Side-chain replacements in a nanobody against an NTF2 family protein

The target is a nuclear transport factor 2 (NTF2) family protein from Nocardioides ochotonae, possibly a single domain of it. Its site spans helices, strands and loops, mixing aromatic, aliphatic and polar side chains with stretches rich in glycine and alanine.

Target sequence: MAVTPERIRAVVEQYVELIGRGDADEIAGLYADGASLEDPVGREPLTGREQIRKFYANLAGADISTRLFEVRICGNEAVFHFEVATRAGDASYTVAPIDLMSFDEQGRITSMRAFWSQTDMKVS

Starting nanobody: QVQLQESGGGLVQAGGSLRLSCAVSGITAEDAETYWYRQAPGKQRELVAIILFYDITGYADSAKGRFTISRDNTKNTVYLQMDNLKPEDTAVYYCNAFKDNVEYWGQGTQVTVSS

The two are predicted to dock like this:
């Protein structure tokens, strides 16, 4: 059975919320076991839930807020635009990537590609 | 245990260049977020540049196009290359690292840009 658009939207919303909490285990739990992550697009992709968990562990200790702007869902894929504002110690920076996710029939993320570059980062 | 030591400051003429170094000990710089700040007399300390995990970099508007942050993992050192320096860049420059919810500061290095 194909994954529903409602389920995909729920996972996208959950992903954005979990980024704001910085819980690497919960974020990695959204991914399929053999999933890939390319963030930003152009960097060597990470594969597998353990590498993905380590990537998100870099959010630990930071004060993160997120805001979902827009989601489009077609078939088993979603494209969405959201904002991540981070305060780490005295530093503050914001990126609003556009992500492309693919999903399996169980609603697990099989591929994530985040479109952004350093010119998109606001530093203050 | 963790120490950040800035160096490379000094006096330079407007239009000139300097490279600041932040030697990191006690932690692996590649595993930390590293920031360059500056503070001119009587002004608030301001963020200039950041280098994050996976060599992701960012710059304040005042630094874009003129300053470049980088890291040499073999020397555990973070650099700030400053080109086309202006008198307004005169400040004490501080290195800062953030790892595991702990923030570390260097002592600062003076940069003075003469007109």
């Amino acid at each position: 059975m194909a994954v529903t658009p409602e389920r995909i939207r729920a996972v996208v919303e959950q992903y954005v919320e979990l980024i704001g909490r910085g819980d690497a285990d919960e974020i990695a739990g959204l991914y399929a076991d053999g999933a890939s992550l390319e963030d930003p697009v152009g960097r060597e992709p990470l594969t597998g839930r353990e590498q993905i968990r380590k990537f998100y562990a870099n959010l630990a200790g930071a004060d993160i807020s997120t805001r979902l702007f827009e989601v489009r869902i077609c078939g088993n894929e979603a494209v969405f635009h959201f904002e991540v504002a981070t305060r780490a110690g005295d530093a503050s920076y914001t990126v609003a990537p556009i992500d492309l996710m693919s999903f399996d029939e169980q609603g697990r993320i099989t591929s994530m590609r985040a479109f952004w570059s350093q010119t998109d980062m606001k530093v203050s | 245990q963790v120490q950040l030591q800035e160096s490379g400051g000094g006096l330079v003429q407007a239009g000139g260049s300097l490279r600041l170094s932040c030697a990191v000990s006690g932690i692996t710089a590649e595993d930390a977020e590293t920031y360059w700040y500056r503070q001119a007399p009587g002004k608030q300390r301001e963020l200039v540049a950041i280098i994050l995990f996976y060599d992701i970099t960012g710059y304040a508007d005042s630094a874009k196009g003129r300053f470049t942050i980088s890291r040499d993992n073999t020397k555990n050192t973070v650099y700030l290359q400053m080109d086309n320096l202006k008198p307004e860049d005169t400040a004490v420059y501080y290195c800062n690292a953030f790892k595991d919810n702990v923030e570390y500061w260097g002592q600062g290095t003076q940069v003075t840009v003469s007109s």

All structures and outcomes here are computed rather than measured, so read every effect on binding as a prediction. Numbering runs sequentially along each chain and follows no antibody scheme. Target residues are marked as such, and all others belong to the nanobody. Each variant is built on, and compared with, the best design so far, called the baseline.

1. What does I50→W do in CDR2? It ranks far worse than the starting design, which remains the baseline. I50 lies against target Y93, M121 and V123, whereas the tryptophan variant cannot be placed reliably on the target. The indole is probably too bulky for this hydrophobic patch.

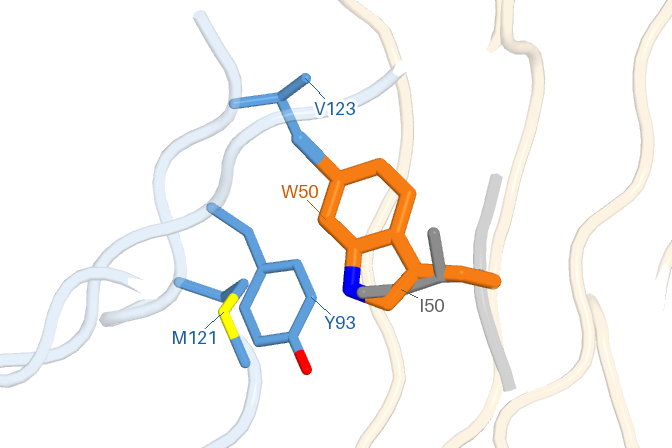
I50→W, with the old side chain in gray, the new one in orange and target Y93, M121 and V123 in blue. These views use one predicted model apiece and draw its polar contacts as dashes; only those that persist from model to model count as bonds in the text.

2. How does N101→G in CDR3 fare? It is predicted to strengthen binding and joins the baseline. N101 rests on target G61, while glycine only grazes target A60 and G61. Nearby, F98 gains contact with target A62, so removing the side chain may let CDR3 settle more closely against this target loop.

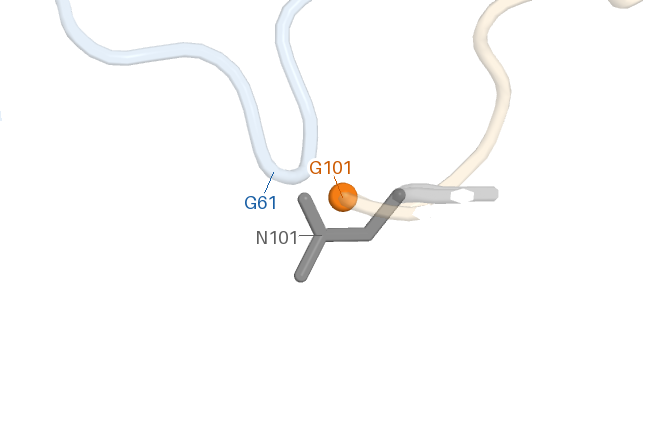
N101→G beside target G61.

3. What follows from Y54→G/G101→R, in CDR2 and CDR3? The pair ranks worse and is dropped. Position 54 keeps its backbone hydrogen bond to target R43 but loses its packing against target L46 and F55. R101 meets target G61, while E103 loses contact with target G89 and D90. Either replacement could be responsible.

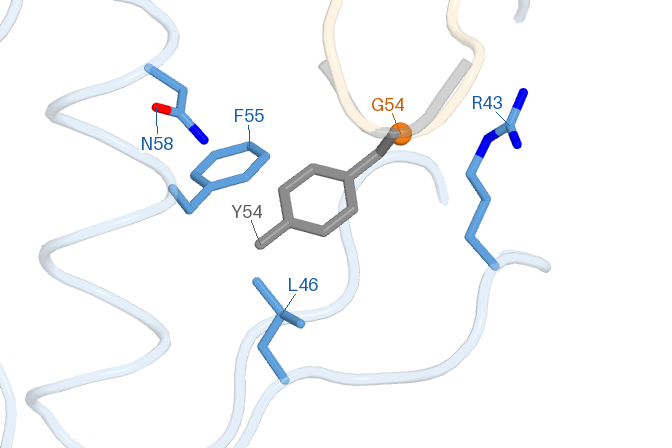
Y54→G with target R43, L46, F55 and N58.

4. What is the effect of reversing a CDR2 charge with D55→R? The change is computed to be unfavorable, so D55 stays. Its backbone hydrogen bond to target R43 disappears, arginine finds no lasting partner, and framework L47 loses touch with target S124. Repulsion between the new arginine and target R43 is a plausible cause.

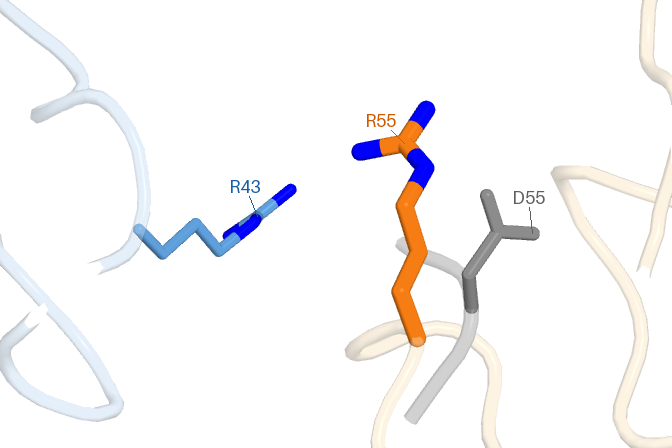
D55→R near target R43.

5. How does L52→F in CDR2 compare with the baseline? It ranks worse, and leucine is retained. L52 sits against target Y93, and phenylalanine also reaches target M121. G101 gains a backbone hydrogen bond with target A60, but L47 loses target S124. The ring may shift the nanobody enough to outweigh the added contacts.

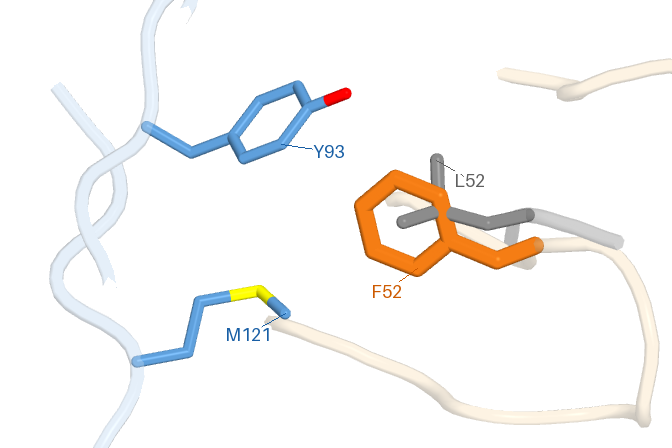
L52→F with target Y93 and M121.

6. What about L52→Y? This variant is predicted to weaken binding greatly and is set aside. Where leucine meets target Y93, tyrosine yields no dependable model of the complex. Its hydroxyl may add the cost of burying a polar group to that of fitting a ring.

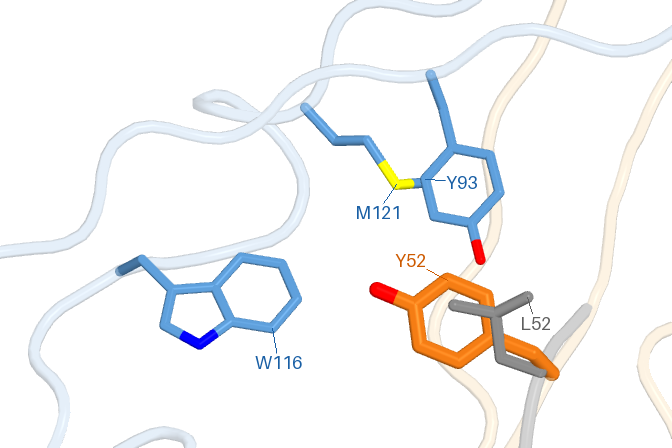
L52→Y with target Y93, W116 and M121.

7. What happens with I50→R? The design ranks far worse, leaving the baseline unchanged. No trustworthy arrangement emerges to compare with isoleucine's packing against target Y93, M121 and V123. A long, charged side chain presumably suits this largely nonpolar surface poorly, and like tryptophan it needs more room.

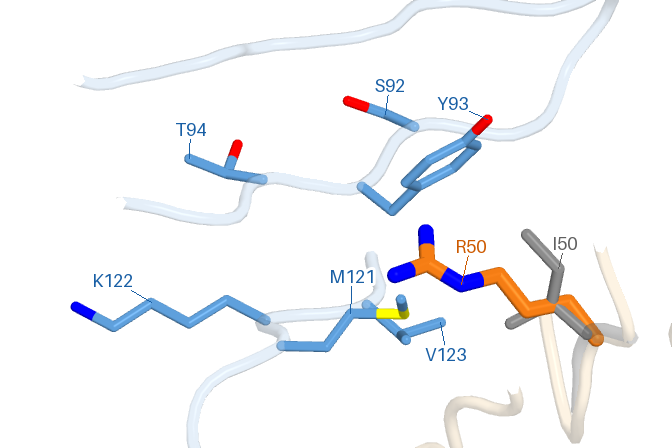
I50→R, laid onto the earlier design's pose, with target residues including Y93, M121 and V123.

8. How does F53→P/E103→Q, in CDR2 and CDR3, turn out? It is computed to be favorable, and both replacements enter the baseline. Proline keeps the contact with target N58 but gives up target F55. Glutamine, like glutamate, lies against target G89 and hydrogen-bonds to the backbone of target D90, but brings no negative charge near that aspartate. Relief of repulsion may help, as may a stiffer CDR2, but neither replacement is tested alone.

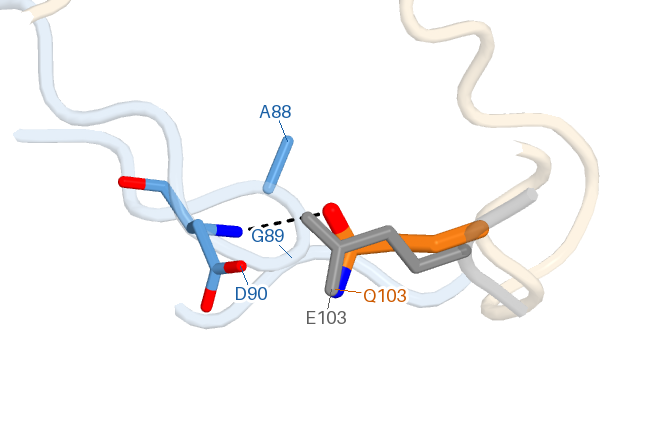
E103→Q with target A88, G89 and D90.

9. What comes of adding a side chain in CDR2 with G58→T? The variant ranks far worse, so glycine stays. G58 only brushes target M121 and V123. Threonine packs against them, but L47 loses target A91 and S124. The added bulk may act as a wedge, lifting the neighboring framework off the target.

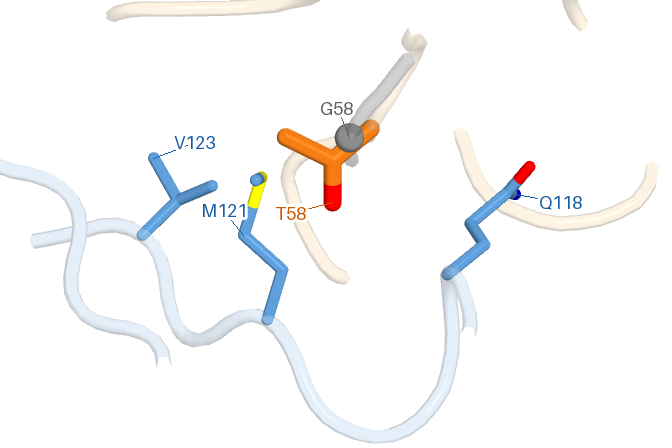
G58→T with target Q118, M121 and V123.

10. What does combining L52→Y/Y54→G do? It is computed to be strongly unfavorable, and neither replacement is kept. In the baseline, L52 meets target Y93 and Y54 meets target R43, L46 and F55, but the variant's placement is uncertain. L52→Y alone behaves similarly on an earlier baseline, so it may be enough to account for this result.

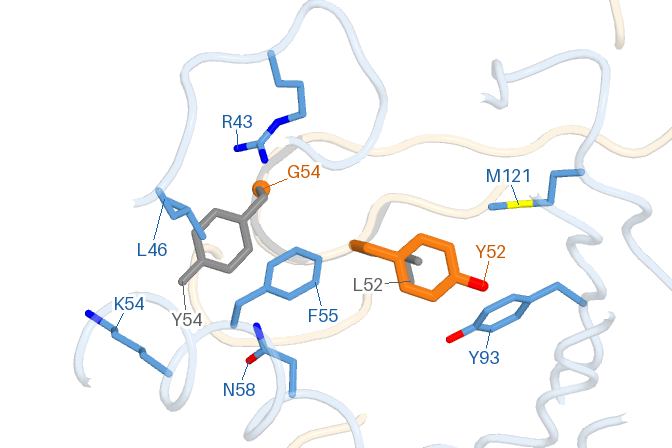
L52→Y/Y54→G, laid onto the earlier design's pose, with target residues including R43, L46, F55 and Y93.

11. How does removing a hydroxyl with Y54→F affect the design? It is predicted to weaken binding, and tyrosine remains. Either ring packs against target R43, L46 and F55, and the backbone hydrogen bond to target R43 persists. The contacts do not explain the difference.

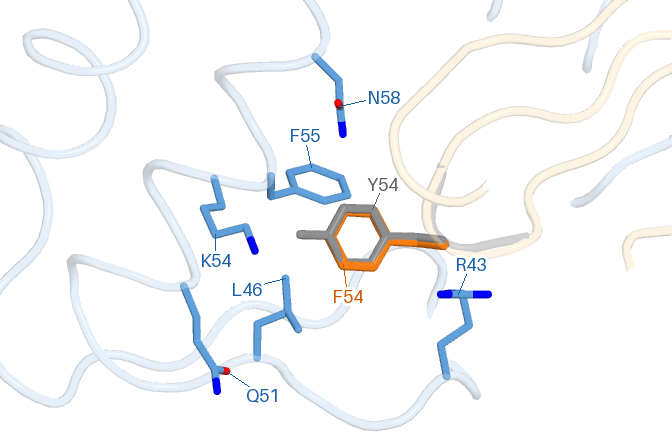
Y54→F with target R43, L46, Q51, K54, F55 and N58.

12. Where does F98→A in CDR3 rank? It ranks far worse and is discarded. F98 spans target G61, A62, A88 and G89, whereas alanine makes no stable contact. Y35 picks up target A88, but Q103 loses target G89 and its hydrogen bond to target D90. The ring likely covers the surface these small target residues leave open and steadies CDR3.

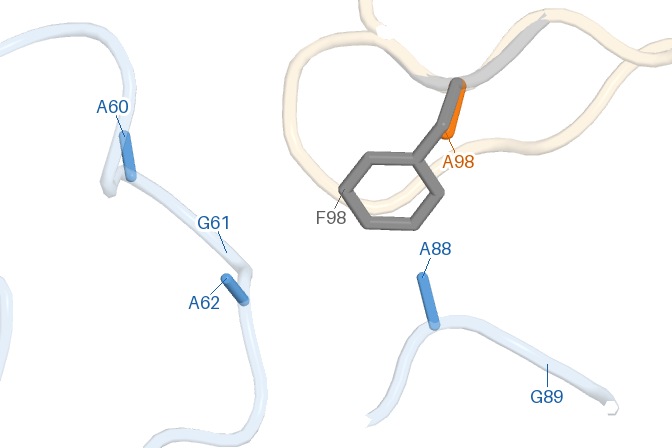
F98→A with target A60, G61, A62, A88 and G89.

13. What does the shorter side chain of L52→V bring? It is predicted to weaken binding sharply, so L52 is kept. Valine scarcely reaches target Y93, against which leucine packs, and L47 loses target S124. Together with the aromatic variants, this suggests that the position needs leucine's reach without a ring's bulk.

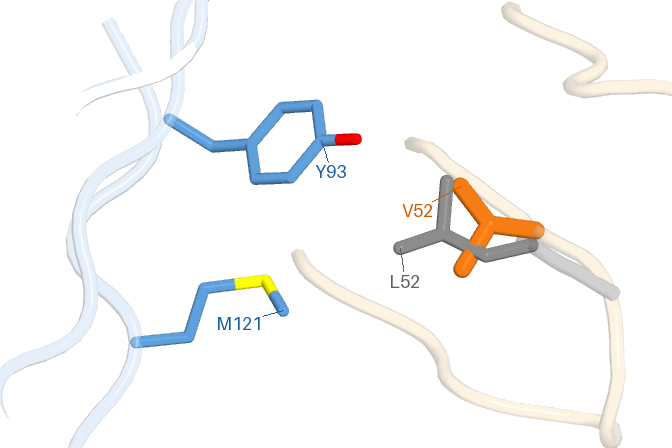
L52→V with target Y93 and M121.

14. How does removing a hydroxyl in CDR1 with Y35→F turn out? The variant ranks better and becomes the baseline. Y35 packs against target A91, and phenylalanine extends that contact to target A88 and Y93. Without its polar tip, the ring can probably nestle further into this mostly nonpolar patch.

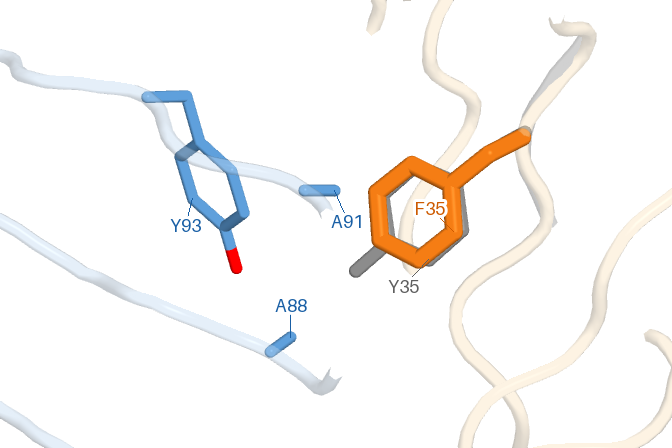
Y35→F with target A88, A91 and Y93.

15. What is the result of Y54→L? It is computed to be unfavorable, and the baseline stands. Leucine still touches target R43 and F55 and makes a backbone hydrogen bond to target R43 that the current baseline lacks, but it loses target L46. Reduced packing may contribute, though it cannot explain why phenylalanine also falls short here.

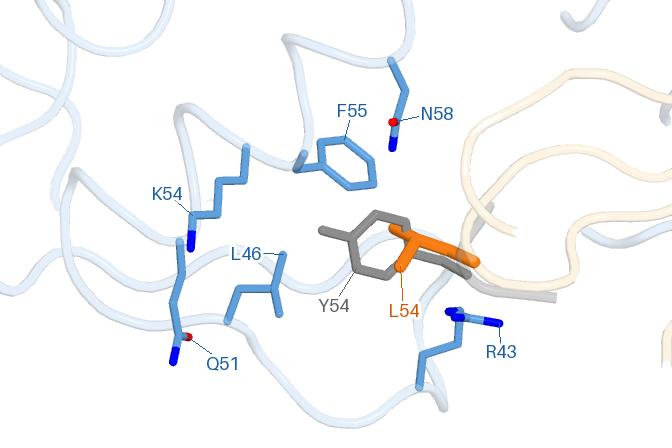
Y54→L with target R43, L46, Q51, K54, F55 and N58.

16. How does Q103→M fare? It ranks far worse, so glutamine stays. Methionine keeps the contact with target G89 but loses the hydrogen bond to the backbone of target D90. F35 also loses target A88 and Y93, and F98 loses target G89. That bond probably holds this target loop in position for the neighboring rings.

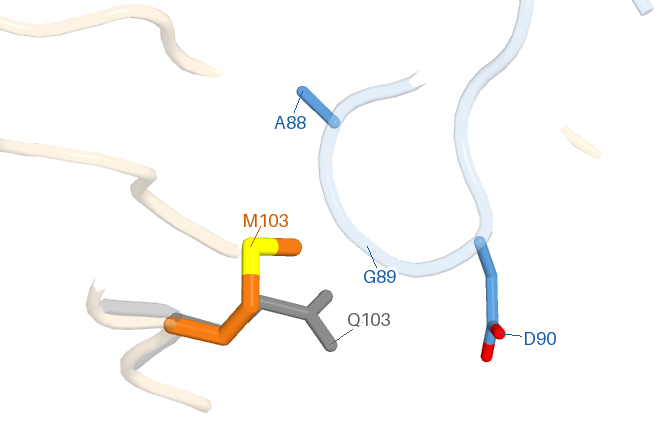
Q103→M with target A88, G89 and D90.

The best design overall is variant 14, which carries Y35→F/F53→P/N101→G/E103→Q. It ranks far better than the start, and its interface is modeled with confidence.

Final nanobody: QVQLQESGGGLVQAGGSLRLSCAVSGITAEDAETFWYRQAPGKQRELVAIILPYDITGYADSAKGRFTISRDNTKNTVYLQMDNLKPEDTAVYYCNAFKDGVQYWGQGTQVTVSS

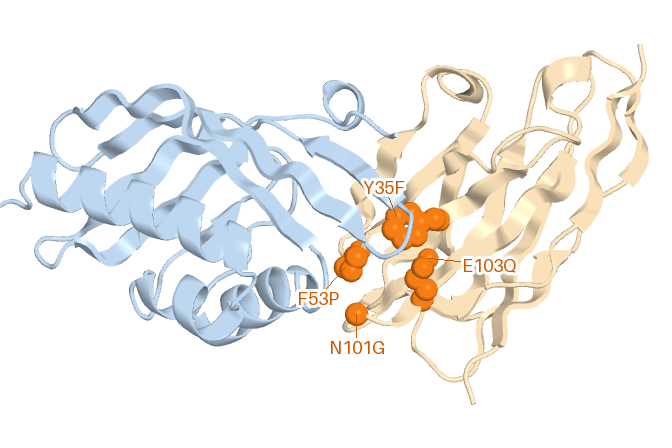
The whole final complex, with the target in pale blue, the nanobody in pale orange and the side chains that differ from the start as orange spheres.

Against this target, the predictions favor closely fitted nonpolar side chains around target Y93: isoleucine at 50, leucine at 52 and phenylalanine at 35. They also favor F98 across the small residues of the target's G61 and G89 loops, and tyrosine at 54 against target R43, L46 and F55. Position 103 does best with a side chain that can hydrogen-bond to the backbone of target D90, although glutamine's advantage over glutamate is seen only alongside P53.

Other modeled contacts come from positions that are never varied. E33 hydrogen-bonds to target Y93 and Y37 to the backbone of target A91, while L47 lies against target A91, V123 and S124, and I56 against target W116.

The predictions favor keeping glycine at 58 and 101. They argue against bulky or charged residues at 50, rings or a shorter chain at 52, arginine at 55, trimming the side chains at 54 or 98, and giving up the hydrogen bond at 103.